Mutating a nanobody against a Kribbella DUF7674 protein

The target was a DUF7674 domain-containing protein from Kribbella, and the sequence used may represent just one domain of it. The site was a mostly helical surface with adjoining loops, mixing hydrophobic and charged side chains.

Target sequence: MITFAQLPSLLVEWFQSAEEPVRTLIRERPGEGAVLTFGIVSECFWWGIFEPALRVHDVDVIVRCLRVAERLLDEGDQVIQDALVVRVLDYLSDPSWQEVVRLYSGPKA

Starting nanobody sequence: QVQLQESGGGLVQAGGSLRLSCAASGSTGVINNMGWYRQAPGKQREFVAISTSVMLYSAGSVKGRFTISRDNAKNTVYLQMNSLEPEDTAVYYCNVVEKRKEYWGQGTQVTVSA

Computed backbone of the complex, before any changes:
């Protein structure tokens, strides 16, 4: 099980470009505990990596983001699962992304 | 400059119900992302429920007991809390996301006695 406390460092490990955004968010929002996880998922993962990849059609990054989201939904704790639903799956329901989701997502997405 | 005002908290016996309200002001349009978090003494703040443009969603720990709803005309979100238990005792905070910025209310105390 992946815990919400582990997620910031795992995201940086999975996506090196997330290092500065993750550090900035942690510095700006000290003491938020599990609530910070929602910010990490929305600002650092979705807006920082996933949405830009969708916008420029970077298929390799898109597929990797889908696999990370699926892994987090399967292996993440309840905080992580709630954050993914609220901040990623909600955004992916936009009609602009429906075809990409159909083509590349697994059963969890 | 979104401002949030929570209401509806109080003392209730276990098994009882409360309805929280959060009214958002200072926005020129409909706010699509409004939700509830809670923090019990000595614990971390945790997610409770959210209303977005496409869904109503309650955290797994309260699913089936807590229901979120909204009134777009008033930019107001409600949390119906049923079958309350002592472990639901916490300060409940309204949260709004508008234009990628988060806003928090001051919180309303909910106390559930055995």
């Amino acid at each position: 099980m992946i815990t919400f406390a582990q997620l910031p460092s795992l995201l940086v490990e999975w996506f090196q470009s997330a290092e500065e955004p993750v550090r900035t968010l942690i510095r700006e929002r000290p003491g938020e505990g599990a609530v910070l996880t929602f910010g990490i998922v929305s600002e650092c993962f979705w807006w920082g990596i996933f949405e830009p990849a969708l916008r420029v059609h970077d298929v390799d990054v898109i597929v990797r983001c889908l696999r990370v989201a699926e892994r987090l939904l399967d292996e993440g704790d309840q905080v992580i699962q709630d954050a993914l639903v609220v901040r990623v799956l909600d955004y992916l329901s936009d009609p602009s992304w429906q075809e990409v989701v159909r083509l590349y997502s697994g059963p969890k997405a | 400059q979104v401002q949030l005002q929570e209401s509806g908290g109080g003392l209730v016996q276990a098994g009882g119900s409360l309805r929280l309200s959060c009214a958002a002001s200072g926005s020129t349009g409909v706010i699509n992302n409004m939700g509830w978090y809670r923090q019990a003494p000595g614990k971390q703040r945790e997610f409770v429920a959210i209303s977005t443009s496409v869904m109503l969603y309650s955290a797994g720990s309260v699913k089936g007991r807590f229901t979120i709803s909204r009134d777009n005309a008033k930019n107001t979100v409600y949390l119906q809390m049923n079958s309350l238990e002592p472990e639901d005792t916490a300060v409940y905070y309204c949260n709004v996301v508008e234009k990628r910025k988060e806003y928090w209310g001051q919180g309303t105390q909910v106390t559930v006695s055995a």

The structures and binding effects described here, however plausible, were computed and not measured. Residues are numbered sequentially along each chain, without an antibody numbering scheme. All mutations were in the 114-residue binder, whose variable loops are called CDR1, CDR2 and CDR3. Each variant was made from, and compared with, the best design so far. At first that was the starting nanobody, which could not be placed reliably on the target.

The Y57->W form was predicted to perform worse than the starting design. This CDR2 mutation kept an aromatic side chain but enlarged it and removed the hydroxyl. Neither version had a dependable bound structure, so no contact could explain the difference.

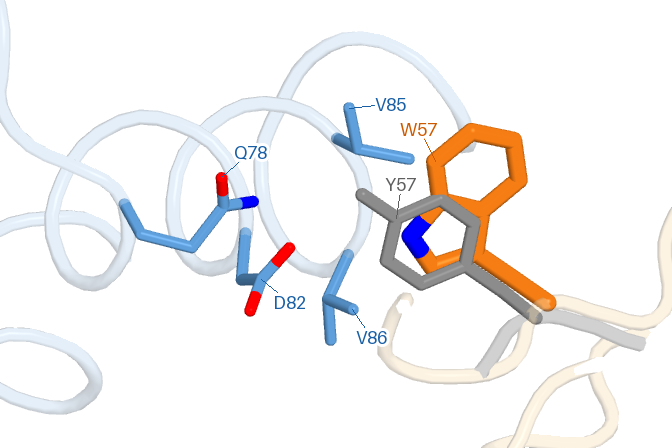
Y57->W is shown with the old side chain in gray, the new one in orange, and target residues Q78, D82, V85 and V86 in blue. Each close-up shows one of several predicted models, with close polar atoms joined by dashes; the description keeps to bonds found in a majority of the models.

The binder bearing T52->I + M55->E + R100->G was expected to stick less well than the starting design. In CDR2 it lost a hydroxyl and gained a negative charge, while in CDR3 it lost a long, positive side chain. Its placement remained uncertain, and the effects of the mutations could not be separated.

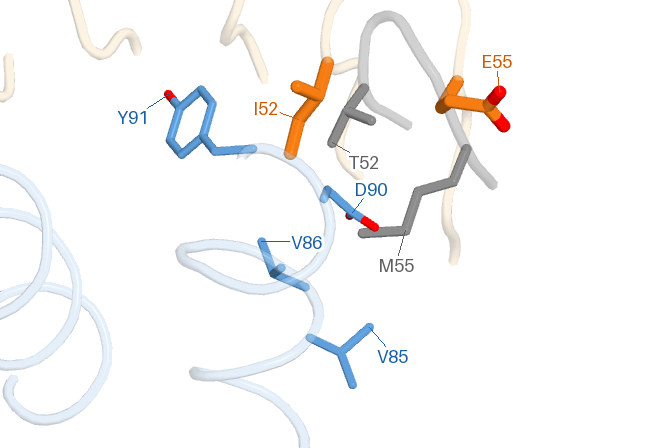
T52->I + M55->E is shown beside target V85, V86, D90 and Y91.

Y57->V + N95->H + R100->D was computed to reduce affinity. It removed an aromatic ring from CDR2, and in CDR3 it exchanged an amide for an imidazole and reversed a charge. Again, there was no trustworthy interface to interpret.

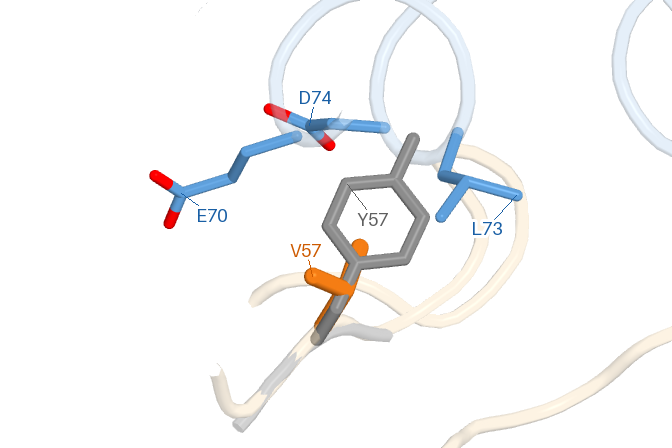
Y57->V is shown near target E70, L73 and D74, with the old binder laid onto the new pose.

Following Y57->I, the binder was predicted to bind less tightly. Isoleucine is hydrophobic but lacks tyrosine's flat ring and hydroxyl. Without a settled binding position the cause stayed unclear, and the starting design was retained.

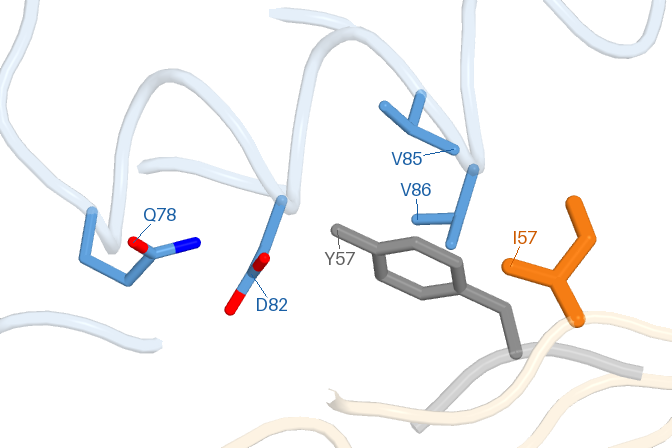
Y57->I is shown with target Q78, D82, V85 and V86.

With N33->Q in place, the binder outperformed the starting design in the predictions. It now took up a well-defined position, with Q33 in CDR1 hydrogen bonding to target R87 and to the backbone of target V86. Glutamine carries the same amide as asparagine on a chain one carbon longer, and that reach probably brought these partners within range. This variant became the best design so far.

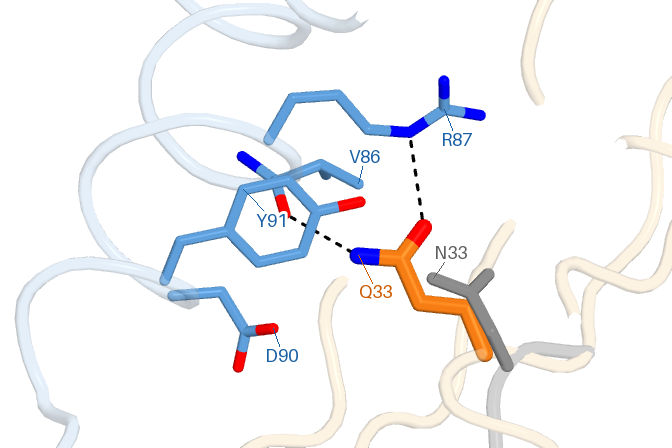
N33->Q is shown among target V86, R87, D90 and Y91.

On this new background, the Y57->I form was predicted to perform far worse. Binder Y57 had hydrogen bonded to target D82 and rested against target D82, V85 and V86, whereas the isoleucine variant could no longer be placed reliably. Tyrosine seemed to suit this patch by offering a ring to the valines and a hydrogen bond donor to the aspartate.

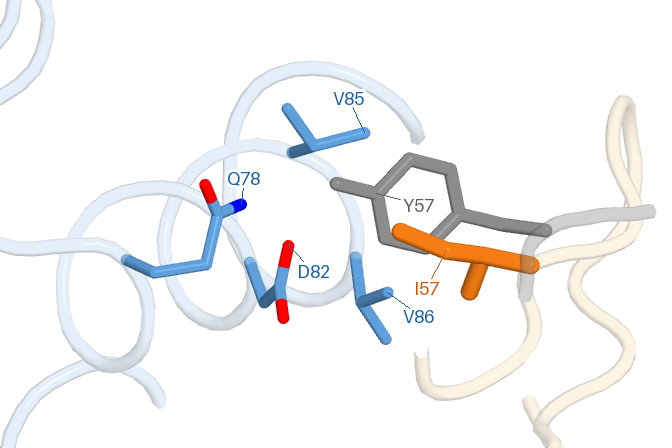
Y57->I is shown next to target Q78, D82, V85 and V86.

The binder bearing Q33->N + Y57->L + E102->D was expected to stick less well than the best design so far. Binder N33 lost glutamine's hydrogen bonds and only grazed target D90 and Y91, while L57 just brushed target V85. In CDR3, E102 had formed salt bridges with target R29 and R87; the shorter D102 kept only the R87 bridge and lay near the like charge of target E43.

Contacts shifted elsewhere too. Binder Y37 moved from target V35 to F38, binder Q44 moved from target G33 to A34, binder F47 left target F38, and binder N95 gained a hydrogen bond to target R87. No single mutation could be blamed.

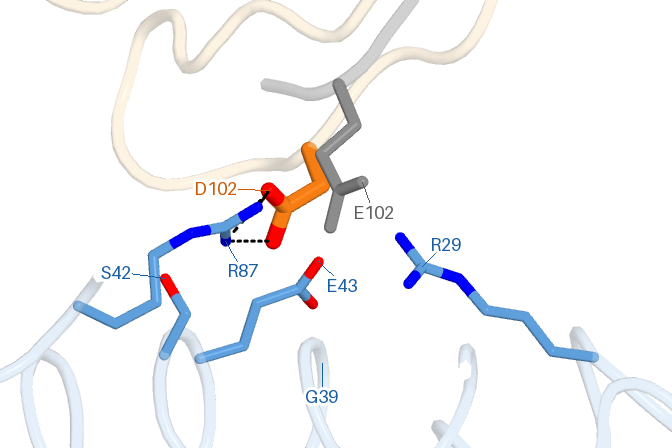
E102->D is shown with target R29, G39, S42, E43 and R87.

R100->N was an affinity-reducing mutation in the calculations. Both side chains at this CDR3 position lay against target W47, but binder E102 now sat close to target E43. Removing a positive charge near these acidic residues may have made the region less favorable.

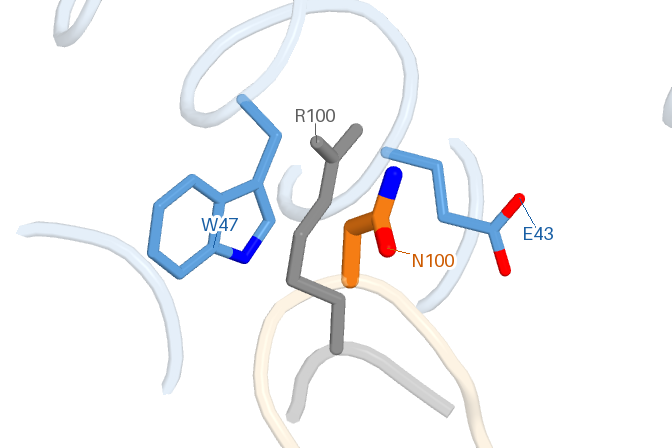
R100->N is shown beside target E43 and W47.

Following Y57->S, the binder was predicted to bind far less tightly, and its position on the target became uncertain. Serine kept a hydroxyl, but was presumably too short to reproduce tyrosine's hydrogen bond to target D82 or to cover target V85 and V86.

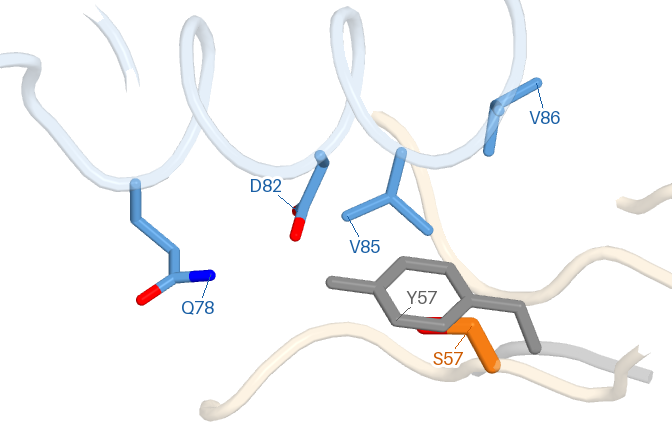
Y57->S is shown near target Q78, D82, V85 and V86.

With R100->M in place, the modelled binder underperformed the best design so far. Methionine leaned on target W47, as arginine had, so the contacts did not explain the decline. A long, flexible side chain was apparently not enough.

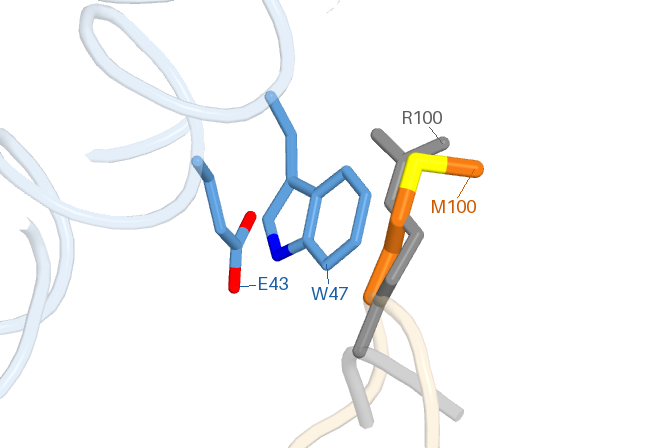
R100->M is shown with target E43 and W47.

The E102->S form was predicted to perform far worse, and no dependable bound arrangement remained. A small, neutral serine could not replace glutamate's salt bridges with target R29 and R87, which suggested that this charge pairing helped anchor CDR3.

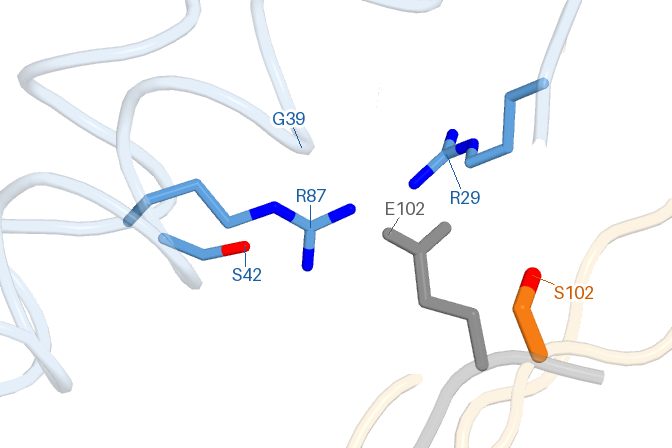
E102->S is shown among target R29, G39, S42 and R87.

The binder bearing Y57->R was expected to stick far less well than the best design so far. Arginine could in principle have paired with target D82, tyrosine's hydrogen bond partner, yet no convincing complex emerged. A flexible, charged chain was probably a poor substitute for a ring lying over target V85 and V86.

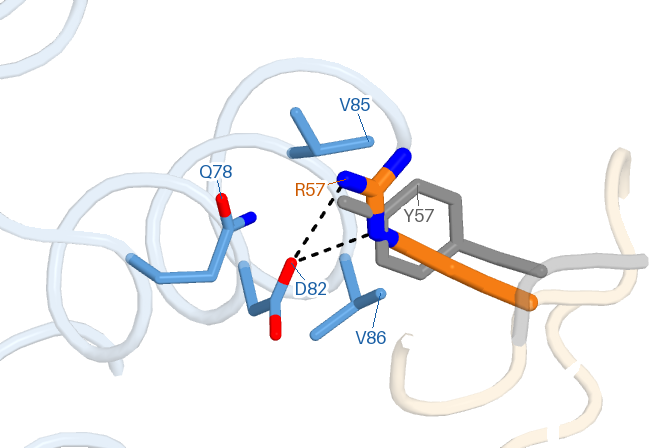
Y57->R is shown beside target Q78, D82, V85 and V86.

R100->Y was computed to lower affinity. Tyrosine preserved the contact with target W47, but setting one aromatic ring against another brought no net benefit. The contacts gave no clear reason for the loss, and arginine stayed.

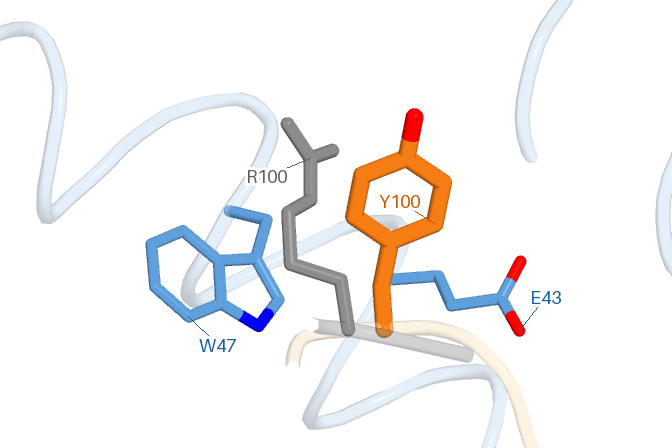
R100->Y is shown next to target E43 and W47.

Following Q33->N + R100->K + E102->D, the binder was predicted to bind less tightly. Binder N33 gave up the hydrogen bonds of Q33 for faint contact with target V86, D90 and Y91. Binder K100 still met target W47, and D102 held target R87 but lost R29 and approached E43. Binder Y37 gained contact with target F38. Each mutation kept the general chemistry while shortening the side chain, hinting that reach mattered, though their individual costs were unknown.

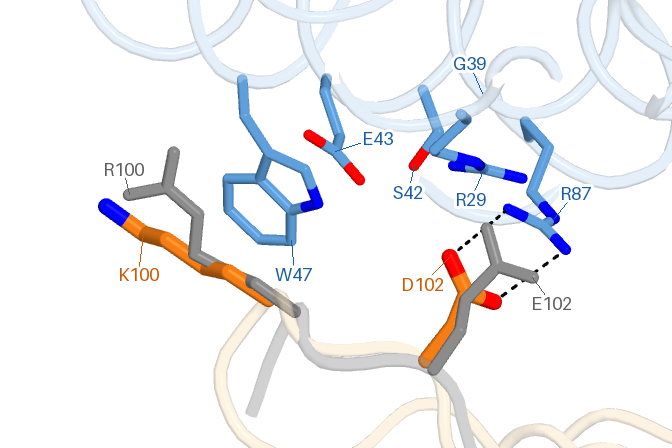
R100->K + E102->D is shown with target R29, E43, W47 and R87.

With V54->Y in place, the binder far outperformed the best design so far in the predictions. Valine at this CDR2 position had scarcely reached target D90 and S93, whereas tyrosine lay against both and extended to the target's loop residue D94. The larger side chain probably filled space left open at the end of the helix. Y54 was carried forward alongside Q33.

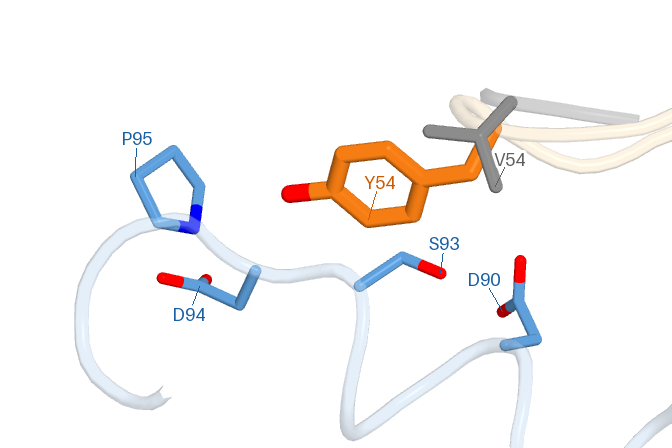
V54->Y is shown beside target D90, S93, D94 and P95.

The Y54->W + Y57->H + V97->I form was predicted to perform worse than this new best design. Binder W54 kept tyrosine's contacts and added target P95. Binder H57 retained the hydrogen bond to target D82 and contact with V85 and V86, but no longer packed against D82. In CDR3, I97 pressed on target R87, where valine had only skimmed R87 and Y91. Binder M55 also lost contact with target V85. The added contacts did not yield a better design, although no mutation was tested alone.

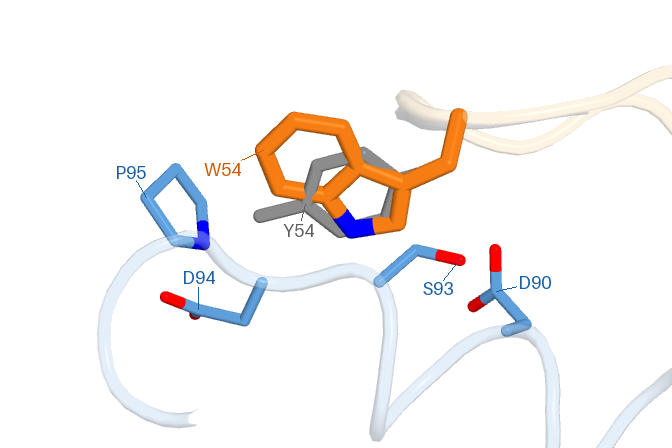
Y54->W is shown with target D90, S93, D94 and P95.

The binder bearing T52->S + R100->M + E102->M was expected to stick far less well. Binder S52 kept threonine's hydrogen bond to target D90 but lost its packing there. In the best design so far, R100 formed a salt bridge with target E43 as well as touching W47; M100 kept only the W47 contact. Binder M102 merely brushed target R29 and R87. The lost salt bridges were a likely cause, consistent with the earlier single mutations at positions 100 and 102.

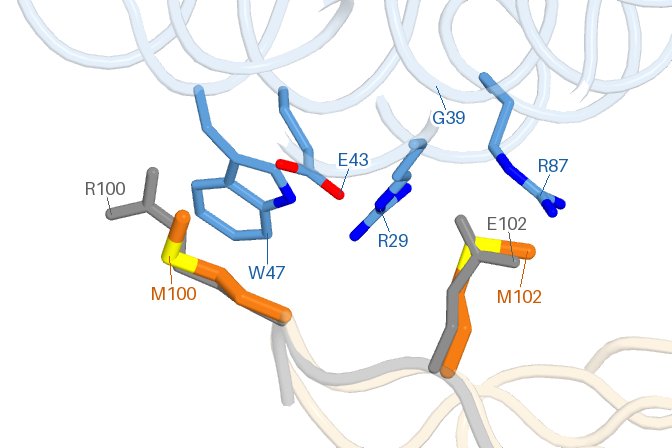
R100->M + E102->M is shown among target R29, G39, E43, W47 and R87.

T28->I was computed to be roughly neutral for affinity. Neither side chain at this CDR1 position made lasting contact with the target, so the added hydrophobic surface probably had nothing to rest against. The mutation was not kept.

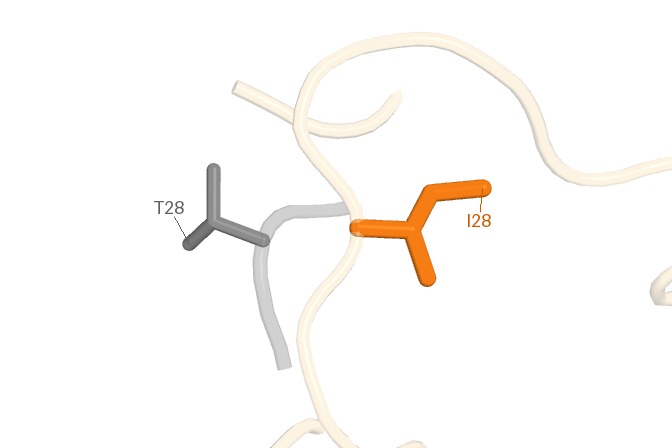
T28->I is shown with no target residue close enough to be drawn.

Following N32->D + S53->Q + E98->Y, the binder was predicted to bind more tightly. None of the original residues had consistently touched the target. In CDR1, D32 now hydrogen bonded to and rested against target Y91, despite lying near the like charge of target D90. Q53 in CDR2 grazed target D90, while Y98 in CDR3 made no lasting contact.

Elsewhere, binder Q33 lost a hydrogen bond it had been making to target D90, binder Q44 and F47 lost contact with target G33 and V86, respectively, and binder E102 came close to target E43. The interaction with target Y91 may have outweighed these costs, but the gain belonged to the mutations as a group, and all were kept.

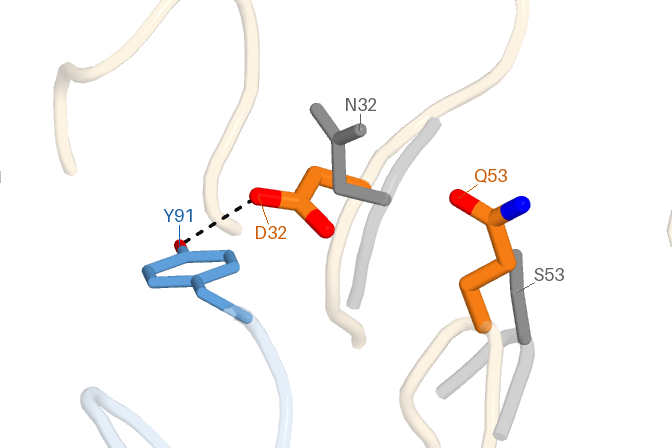
N32->D + S53->Q is shown beside target Y91.

That variant was the best design overall. It carried N32->D + N33->Q + S53->Q + V54->Y + E98->Y, had a confidently modelled interface, and was predicted to bind far better than the starting nanobody.

Final nanobody sequence: QVQLQESGGGLVQAGGSLRLSCAASGSTGVIDQMGWYRQAPGKQREFVAISTQYMLYSAGSVKGRFTISRDNAKNTVYLQMNSLEPEDTAVYYCNVVYKRKEYWGQGTQVTVSA

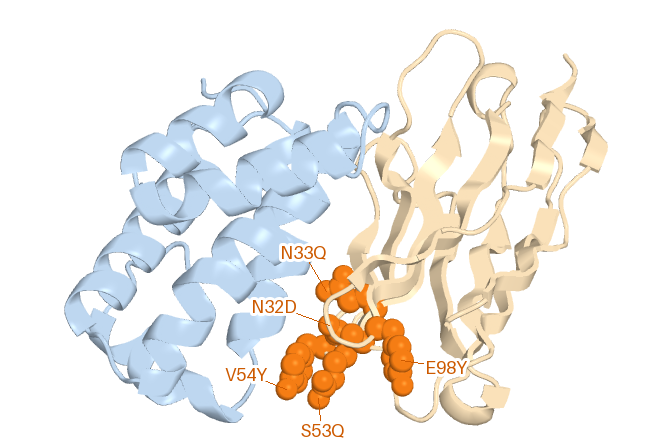
The whole final complex is shown with the target in pale blue, the binder in pale orange, and side chains that differ from the start as orange spheres.

Taken together, the predictions favored a binder that covered the target's surface from D82 to D94 with both packing and hydrogen bonds. They favored glutamine at binder position 33, reaching target R87 and the V86 backbone, and tyrosine at 54, lying over target D90, S93 and D94. At 57 they favored tyrosine, which met target D82, V85 and V86; every variant that replaced it fared worse. In CDR3 they favored glutamate at 102, bridging target R29 and R87, and arginine at 100 beside target W47, although in the final complex it was binder K101 that paired with target E43.

Around these positions, binder T52 hydrogen bonded to target D90, and D32, favored only as part of a combination, engaged target Y91. The binder's framework aromatics Y37, F47 and W104 covered the target's hydrophobic V35 and F38 patch, but were never varied. The predictions argued against shortening side chains that reached polar partners, removing the charges at binder positions 100 and 102, or trading the ring at 57 for a small, aliphatic or charged side chain.